Biochemist: The target is a dATP/dGTP diphosphohydrolase MazZ domain-containing protein, possibly just one domain of it.

Target sequence: MKQEFYDLAKKIADWHTVTFKDADKAGQLLKLDEEFDEWRAETADPEKQITELADCFIVAAALWFRFEAAIGMFTCKAIVKHCADADGELYDAIQKKMTINFNRSWKKQANGSYHH

Starting minibinder: MTREEKKEEAKELFDELSEEDKEEFIELAEEFLKLLKKDKMSKKEAKKFLKGLSKMSERQRKKNGKSILKILSVLGDMYKADGFLEELKKRKKK

The predicted pose of the binder on its target:
Amino acid sequence: MKQEFYDLAKKIADWHTVTFKDADKAGQLLKLDEEFDEWRAETADPEKQITELADCFIVAAALWFRFEAAIGMFTCKAIVKHCADADGELYDAIQKKMTINFNRSWKKQANGSYHH
Amino acid sequence: MTREEKKEEAKELFDELSEEDKEEFIELAEEFLKLLKKDKMSKKEAKKFLKGLSKMSERQRKKNGKSILKILSVLGDMYKADGFLEELKKRKKK
């Protein structure tokens, strides 16, 4: 797997840790199941399939680096390989989704009334 | 949960699968461990595994409210899970 995807998965897991402090491995596995369902439902549009696999990658990255689950590592690597001919599009889709998520996490901490 | 408690829970989930689903799961688990040990995975292998995993995972949730990802997670976390896979194979034959 290219270094850029490895680095992105680590960054995702750091974001996930800060954003969802009470999340656990069992919940993340269920979320990966749900994202797989959305990917399976998308049959005709290659661009939408890449977008759904980007969501799967984001969920699996937290399983890999936050929850230290081997299935998270494996899933990330399998998604990148599956998209090998379009890994630029995959990377861009993941990064676009993470840019939105990361900025939203920053806005929640900075702009929202933080209830003590 | 201890390592042994996680294995026991995974065995209970496996036992709840139908005989056909146990057989399908063992094939998926063998491919999972084979691919987990490789330095290089083909595009065809990745496509086949992800499709098989997602299909079986959906089926088990709809049948019994359980996800096979929990069993695979235990299997993968025990990096030398050859013994655990062999335990599941023996349970399938019973």

How does the binder sit?

Structural biologist: All the structures and effects on binding here are computed predictions, not measurements. Binder helix 3 lies along target F36, W39, A78 and H82. Helix 2 and the following loop cover target F74, while helix 4 reaches target K25, L29 and D33.

Biochemist: We compare each candidate with the parent, the best design so far. Binder E58, in helix 3, pairs with target R40 but sits near the like charge of D37. Does E58→L compromise recognition?

Structural biologist: No, predicted recognition is essentially unaffected. Leucine only grazes target D37, so losing the salt bridge may offset relieving the repulsion. The parent stays.

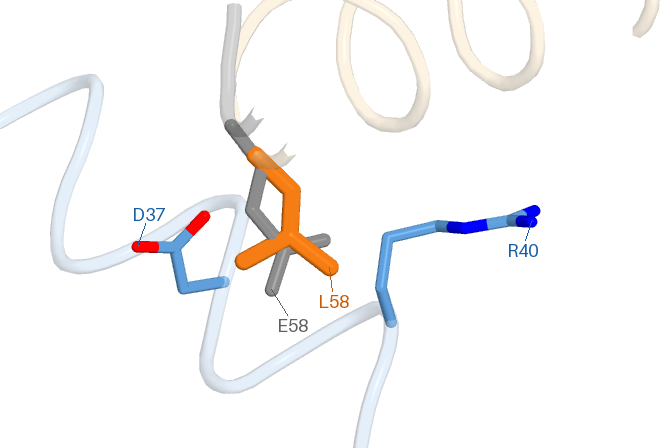
E58→L beside target D37 and R40, with the old side chain gray, the new one orange and target residues blue. Throughout, dashed lines are the polar contacts of just the one model drawn; the text follows the consensus of the predictions, so the two can differ.

Biochemist: Binder S73, in helix 4, rests against target L29. What is the expected outcome of S73→P?

Structural biologist: Probably greatly diminished binding. No reliable pose emerges. Proline lacks the backbone hydrogen a helix needs and likely distorts this one.

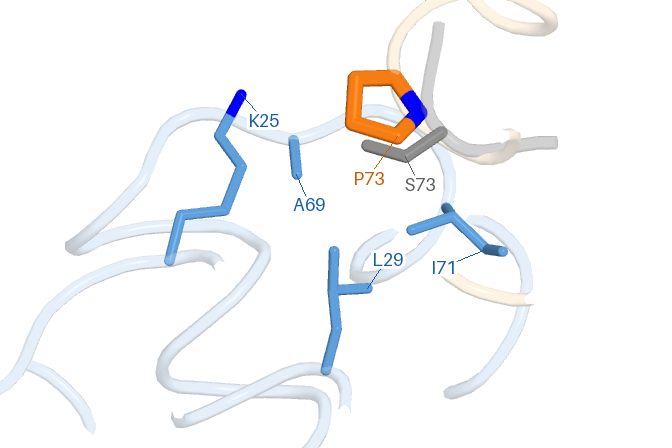
S73→P laid onto the parent's pose, near target K25, L29, A69 and I71.

Biochemist: Binder loop residue M41 lies against target F74, A78 and K81. Would M41→P be a step backward?

Structural biologist: Yes, predicted binding worsens sharply, leaving the placement uncertain. Proline probably cannot replace methionine's long nonpolar reach, and it constrains the loop.

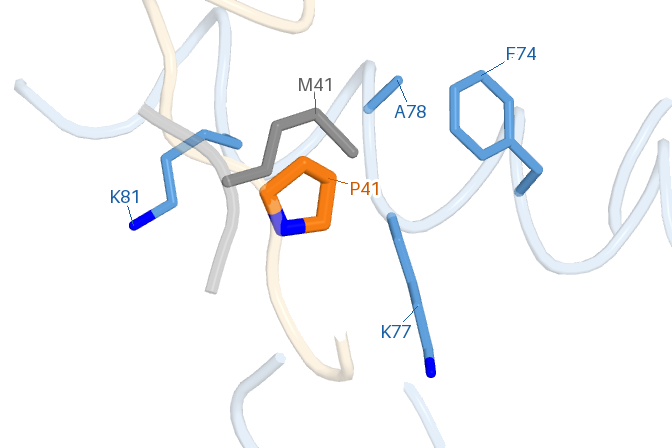
M41→P laid onto the parent's pose, near target F74, K77, A78 and K81.

Biochemist: Binder F32 contacts target I71 and F74, L50 nestles among target F36, W39, A78, I79 and H82, and G76 brushes target A70. Is F32→L with L50→R and G76→E a downgrade?

Structural biologist: Yes, a large predicted downgrade, with no dependable pose. Burying arginine in a hydrophobic patch is a plausible cause, but any of the three could contribute.

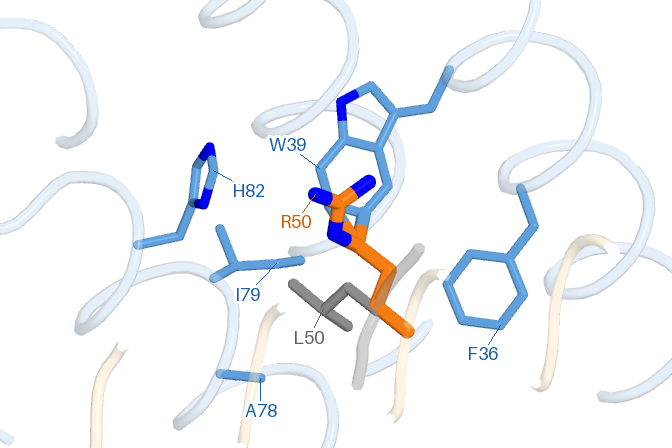
L50→R among target F36, W39, A78, I79 and H82.

Biochemist: Does F32→R alone, replacing that helix 2 ring against target I71 and F74, compromise recognition?

Structural biologist: Yes, predicted recognition is severely compromised, and the binder finds no convincing position. Those nonpolar neighbours presumably offer a charge nothing in return for the water it sheds.

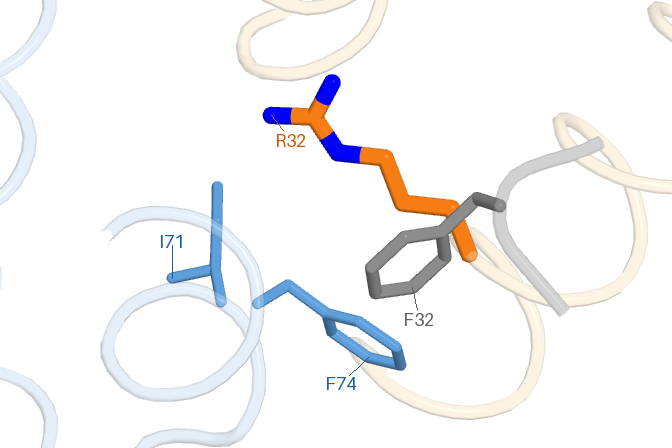
F32→R beside target I71 and F74.

Biochemist: In binder helix 3, L50 fills the hydrophobic patch, K51 skims target W39, and R61 touches target D33 and pairs with D37. What should we expect from L50→R, K51→F and R61→D?

Structural biologist: Probably much weaker binding. The pose is unresolved. Arginine again enters the patch, and aspartate would face acidic target residues, though neither effect is isolated.

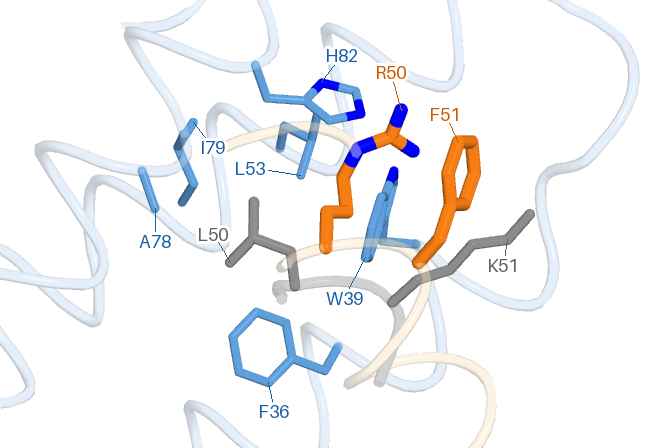
L50→R and K51→F laid onto the parent's pose, near target F36, W39, L53, A78, I79 and H82.

Biochemist: Back to binder M41, over target F74, A78 and K81. Would M41→N set us back?

Structural biologist: Yes, modelled binding falls steeply, without a trustworthy pose. Asparagine is short and polar. Together with the proline result, this suggests that methionine's nonpolar length matters.

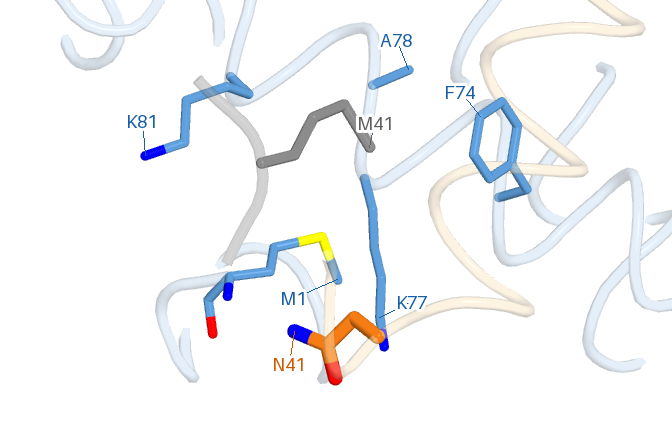
M41→N laid onto the parent's pose, near target M1, F74, K77, A78 and K81.

Biochemist: Binder K51 makes only glancing contact with target W39. Should K51→E be considered a downgrade?

Structural biologist: No, a predicted upgrade, and it becomes the parent. Glutamate lightly touches target W39 and R40, while binder L36 loses contact with target F74. A negative charge may suit the neighbourhood of R40, but no salt bridge appears, so the contacts explain little.

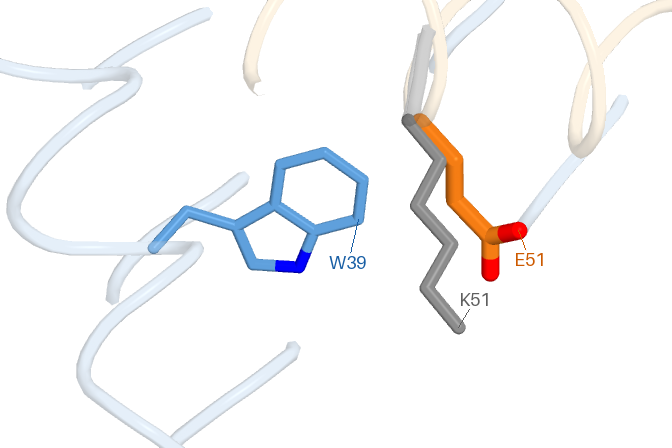
K51→E beside target W39.

Biochemist: Binder K6 sits near the like charge of target K25, E12 has no lasting contact, and S73 meets target L29. Do K6→E, E12→K and S73→N compromise recognition?

Structural biologist: No, computed recognition hardly changes. Binder E6 forms a salt bridge with target K25, N73 touches K25 and L29, and binder K12 stays clear. Binder L50 loses target F36, perhaps cancelling any gain. The parent stays.

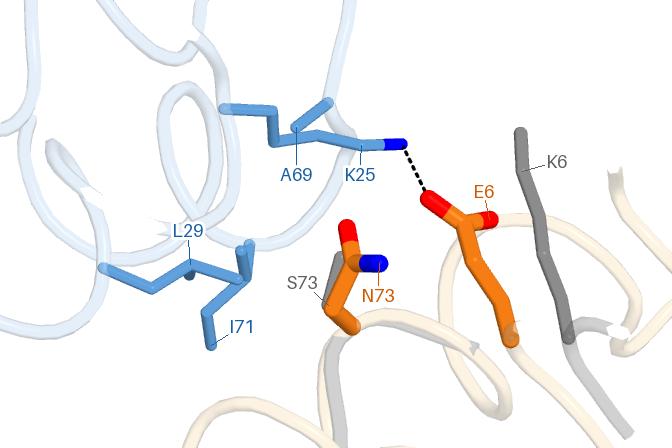
S73→N and K6→E near target K25, L29, A69 and I71.

Biochemist: Binder F32 lies on target I71 and F74, Q60 has no steady partner, and S73 touches target L29. What is expected of F32→Y, Q60→V and S73→N?

Structural biologist: Probably unchanged binding, so none is kept. Tyrosine preserves the packing and hydrogen-bonds to the target I71 backbone, valine stays clear, and asparagine retains L29. Binder L36 regains target F74 while L50 loses target F36, so the changes may balance.

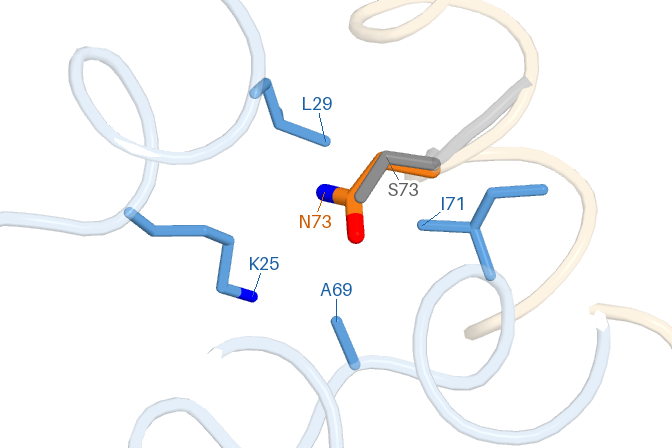
S73→N near target K25, L29, A69 and I71.

Biochemist: Binder A46 fits against target A78, K81 and H82, S54 against target F36, W39 and R40, and R61 against target D33 and D37. Would A46→K, S54→I and R61→K be a step backward?

Structural biologist: Yes, a long one in the prediction, with no settled pose. Enlarging two small residues may prevent the helix from seating, but the blame cannot be divided.

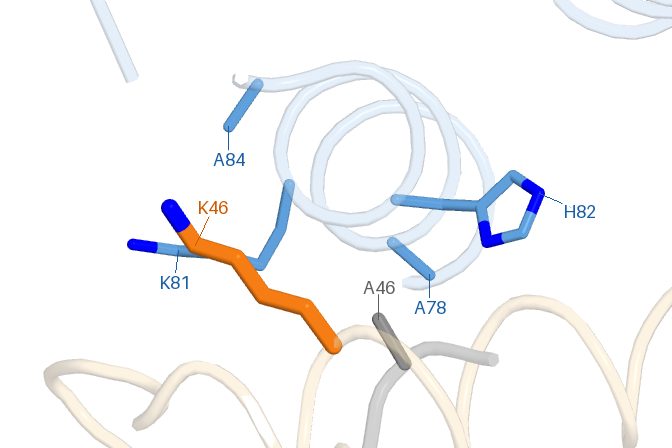
A46→K laid onto the parent's pose, near target A78, K81, H82 and A84.

Biochemist: Binder K43 touches target H82 and pairs with D85, G76 grazes target A70, and binder D82 has no regular contact. Is K43→E with G76→Y and D82→L a downgrade?

Structural biologist: Yes, a severe predicted downgrade, in a different pose. Tyrosine lands on target F36 and I71, while binder E43 and L82 hold no steady contacts. Both the added bulk and the lost salt bridge could matter.

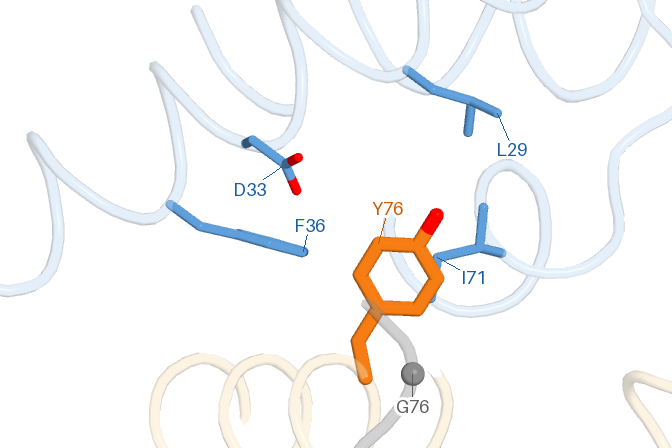
G76→Y with the old binder laid onto the new pose, near target L29, D33, F36 and I71.

Biochemist: Does F32→Y by itself, at the binder ring touching target I71 and F74, compromise recognition?

Structural biologist: No, predicted recognition holds level, and the parent stays. The packing survives and the hydrogen bond to the target I71 backbone appears again, perhaps only repaying the cost of taking the hydroxyl out of water.

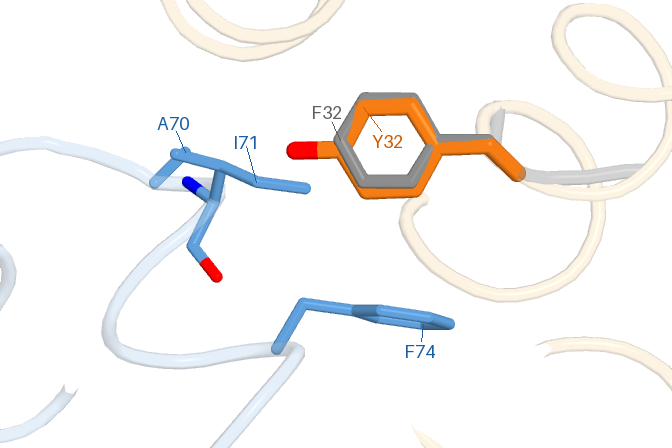
F32→Y beside target A70, I71 and F74.

Biochemist: Binder G76, in helix 4, scarcely meets target A70. What is the expected outcome of G76→L alone?

Structural biologist: Probably far weaker binding. Leucine contacts target L32, F36 and I71, but the binder shifts pose, as in the tyrosine candidate. Glycine apparently permits a close approach that bulk prevents.

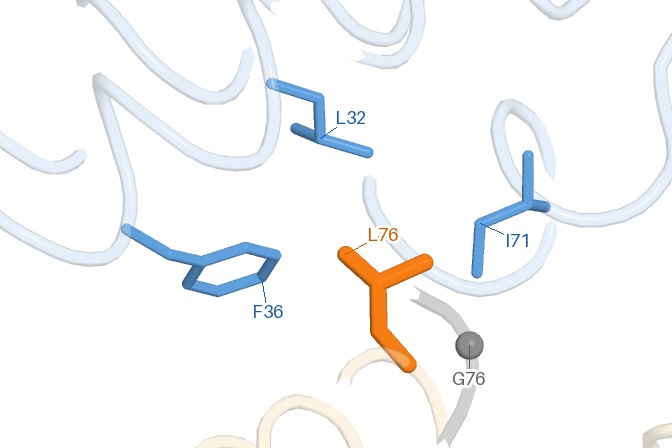
G76→L with the old binder laid onto the new pose, near target L32, F36 and I71.

Biochemist: Binder F32 covers target I71 and F74, K55 leans on target R40, and Q60 lacks a partner. Would F32→Y, K55→E and Q60→V be a step backward?

Structural biologist: No, a predicted step forward, and all three enter the parent. Tyrosine makes its backbone hydrogen bond, E55 still touches target R40, and V60 stays clear. Binder R61 gains a salt bridge with target D33. Replacing a positive charge beside R40 is an appealing explanation, since the other substitutions appeared in neutral candidates, but K55→E is not tested alone.

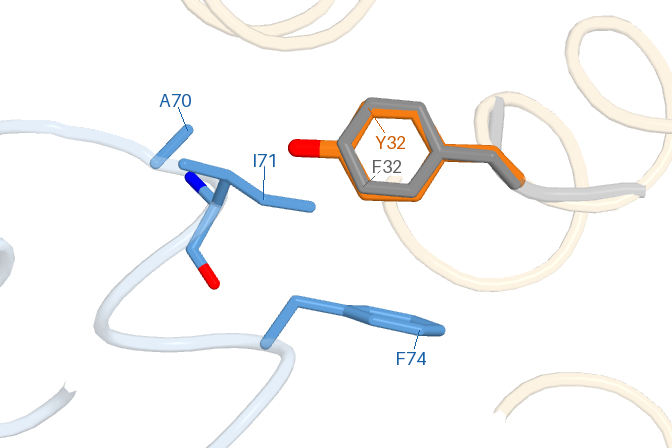
F32→Y near target A70, I71 and F74.

Biochemist: Binder R61 now pairs with target D33 and D37, and S73 touches target L29. Binder D77 pairs with target K25 and hydrogen-bonds to the A70 backbone. Are R61→I, S73→E and D77→G a downgrade?

Structural biologist: Yes, a predicted downgrade. Isoleucine merely rests on target D33, and glycine loses D77's contacts. Binder E73 takes over target K25, touches A69 and hydrogen-bonds to the A70 and I71 backbone, but this apparently cannot cover the losses.

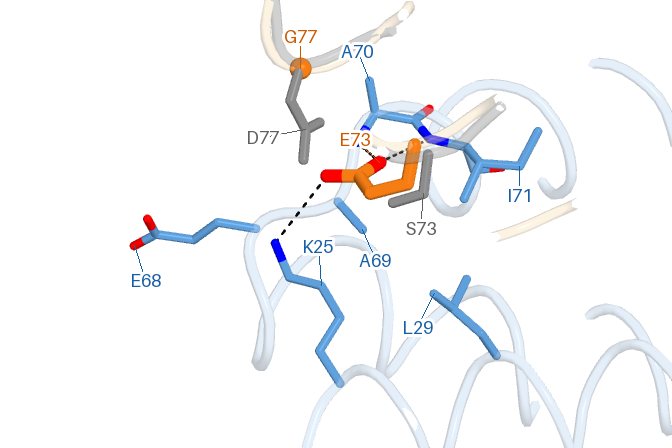
S73→E and D77→G near target K25, L29, E68, A69, A70 and I71.

Biochemist: Binder L50 contacts target W39, A78, I79 and H82, S57 hydrogen-bonds to target D33, and G76 skims target A70. Do L50→M, S57→G and G76→S compromise recognition?

Structural biologist: Yes, modelled recognition suffers. Methionine keeps leucine's partners and adds target L53, while serine brushes target A70 and I71. Glycine gives up the bond to D33, and binder D77 loses its bond to target A70. Those polar losses may be responsible, though no substitution is isolated.

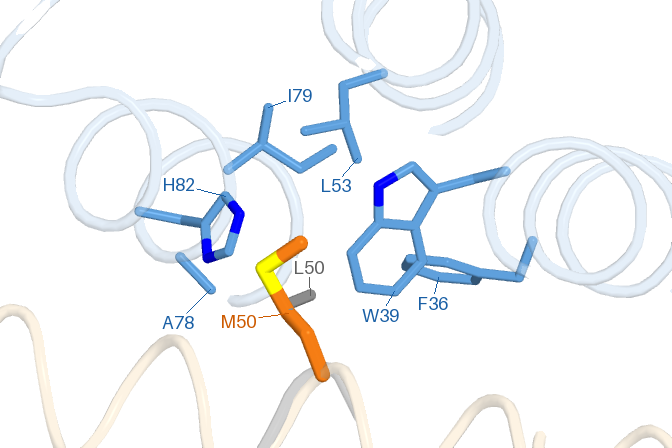
L50→M among target F36, W39, L53, A78, I79 and H82.

Biochemist: Binder Y32 bonds to the target I71 backbone, loop residue D39 pairs with target K77, and A46 sits against target A78, K81 and H82. What do you expect from Y32→F, D39→E and A46→M?

Structural biologist: Probably much poorer binding. Phenylalanine retains only target F74, and glutamate loses the salt bridge. Binder M46 reaches target F74, A78 and K81, while M41 loses target K77, A78 and K81. The new methionine may crowd out the old, although the other substitutions could contribute.

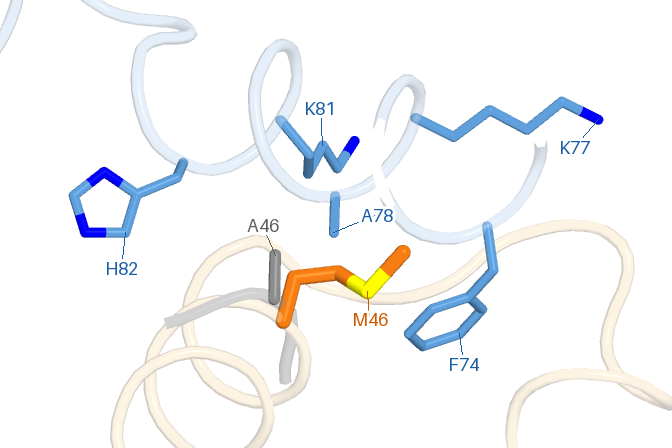
A46→M near target F74, K77, A78, K81 and H82.

Biochemist: Binder L13, in helix 1, has no persistent target contact. Would L13→I be a step backward?

Structural biologist: No, the prediction is more like standing still. Isoleucine also stays off the target, as one might expect of a conservative swap there. The parent stays.

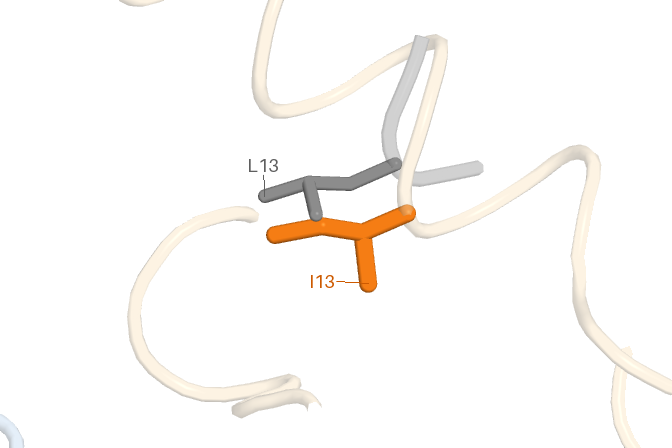
L13→I, with no target residue close enough to be drawn.

Biochemist: Which design comes out best overall?

Structural biologist: The one carrying F32→Y, K51→E, K55→E and Q60→V. It is predicted to bind better than the starting design, with a confidently modelled interface.

Final sequence: MTREEKKEEAKELFDELSEEDKEEFIELAEEYLKLLKKDKMSKKEAKKFLEGLSEMSERVRKKNGKSILKILSVLGDMYKADGFLEELKKRKKK

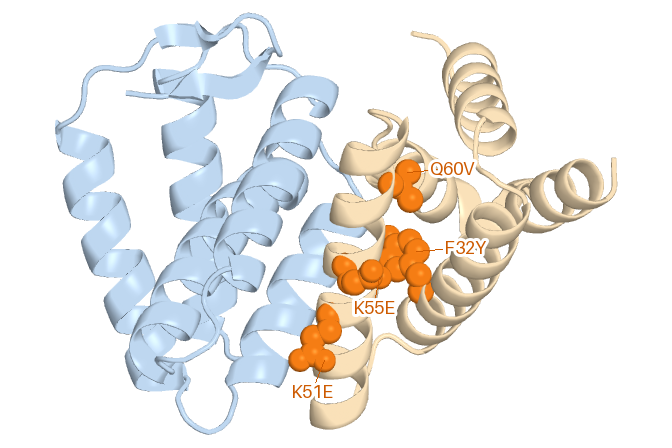
The final complex, with the target pale blue, the binder pale orange and side chains that differ from the start as orange spheres.

Biochemist: So what does this target want from a binder?

Structural biologist: The predictions favor a hydrophobic centre: an aromatic ring at binder position 32 against target I71 and F74, methionine at 41 over target F74 and A78, and leucine at 50 against target W39 and I79. They favor glycine at 76 and, less certainly, small residues at 46 and 54.

Around that centre, they favor glutamates at binder positions 51 and 55 near target R40. Combined substitutions also suggest keeping binder S57 and R61 for target D33 and D37, and the pairings of binder D77, K43 and D39 with target K25, D85 and K77, respectively.

They disfavor charge in the hydrophobic centre, a short side chain at 41, proline at 73 and bulk at 76. An added hydrogen bond or salt bridge does not by itself guarantee better predicted binding.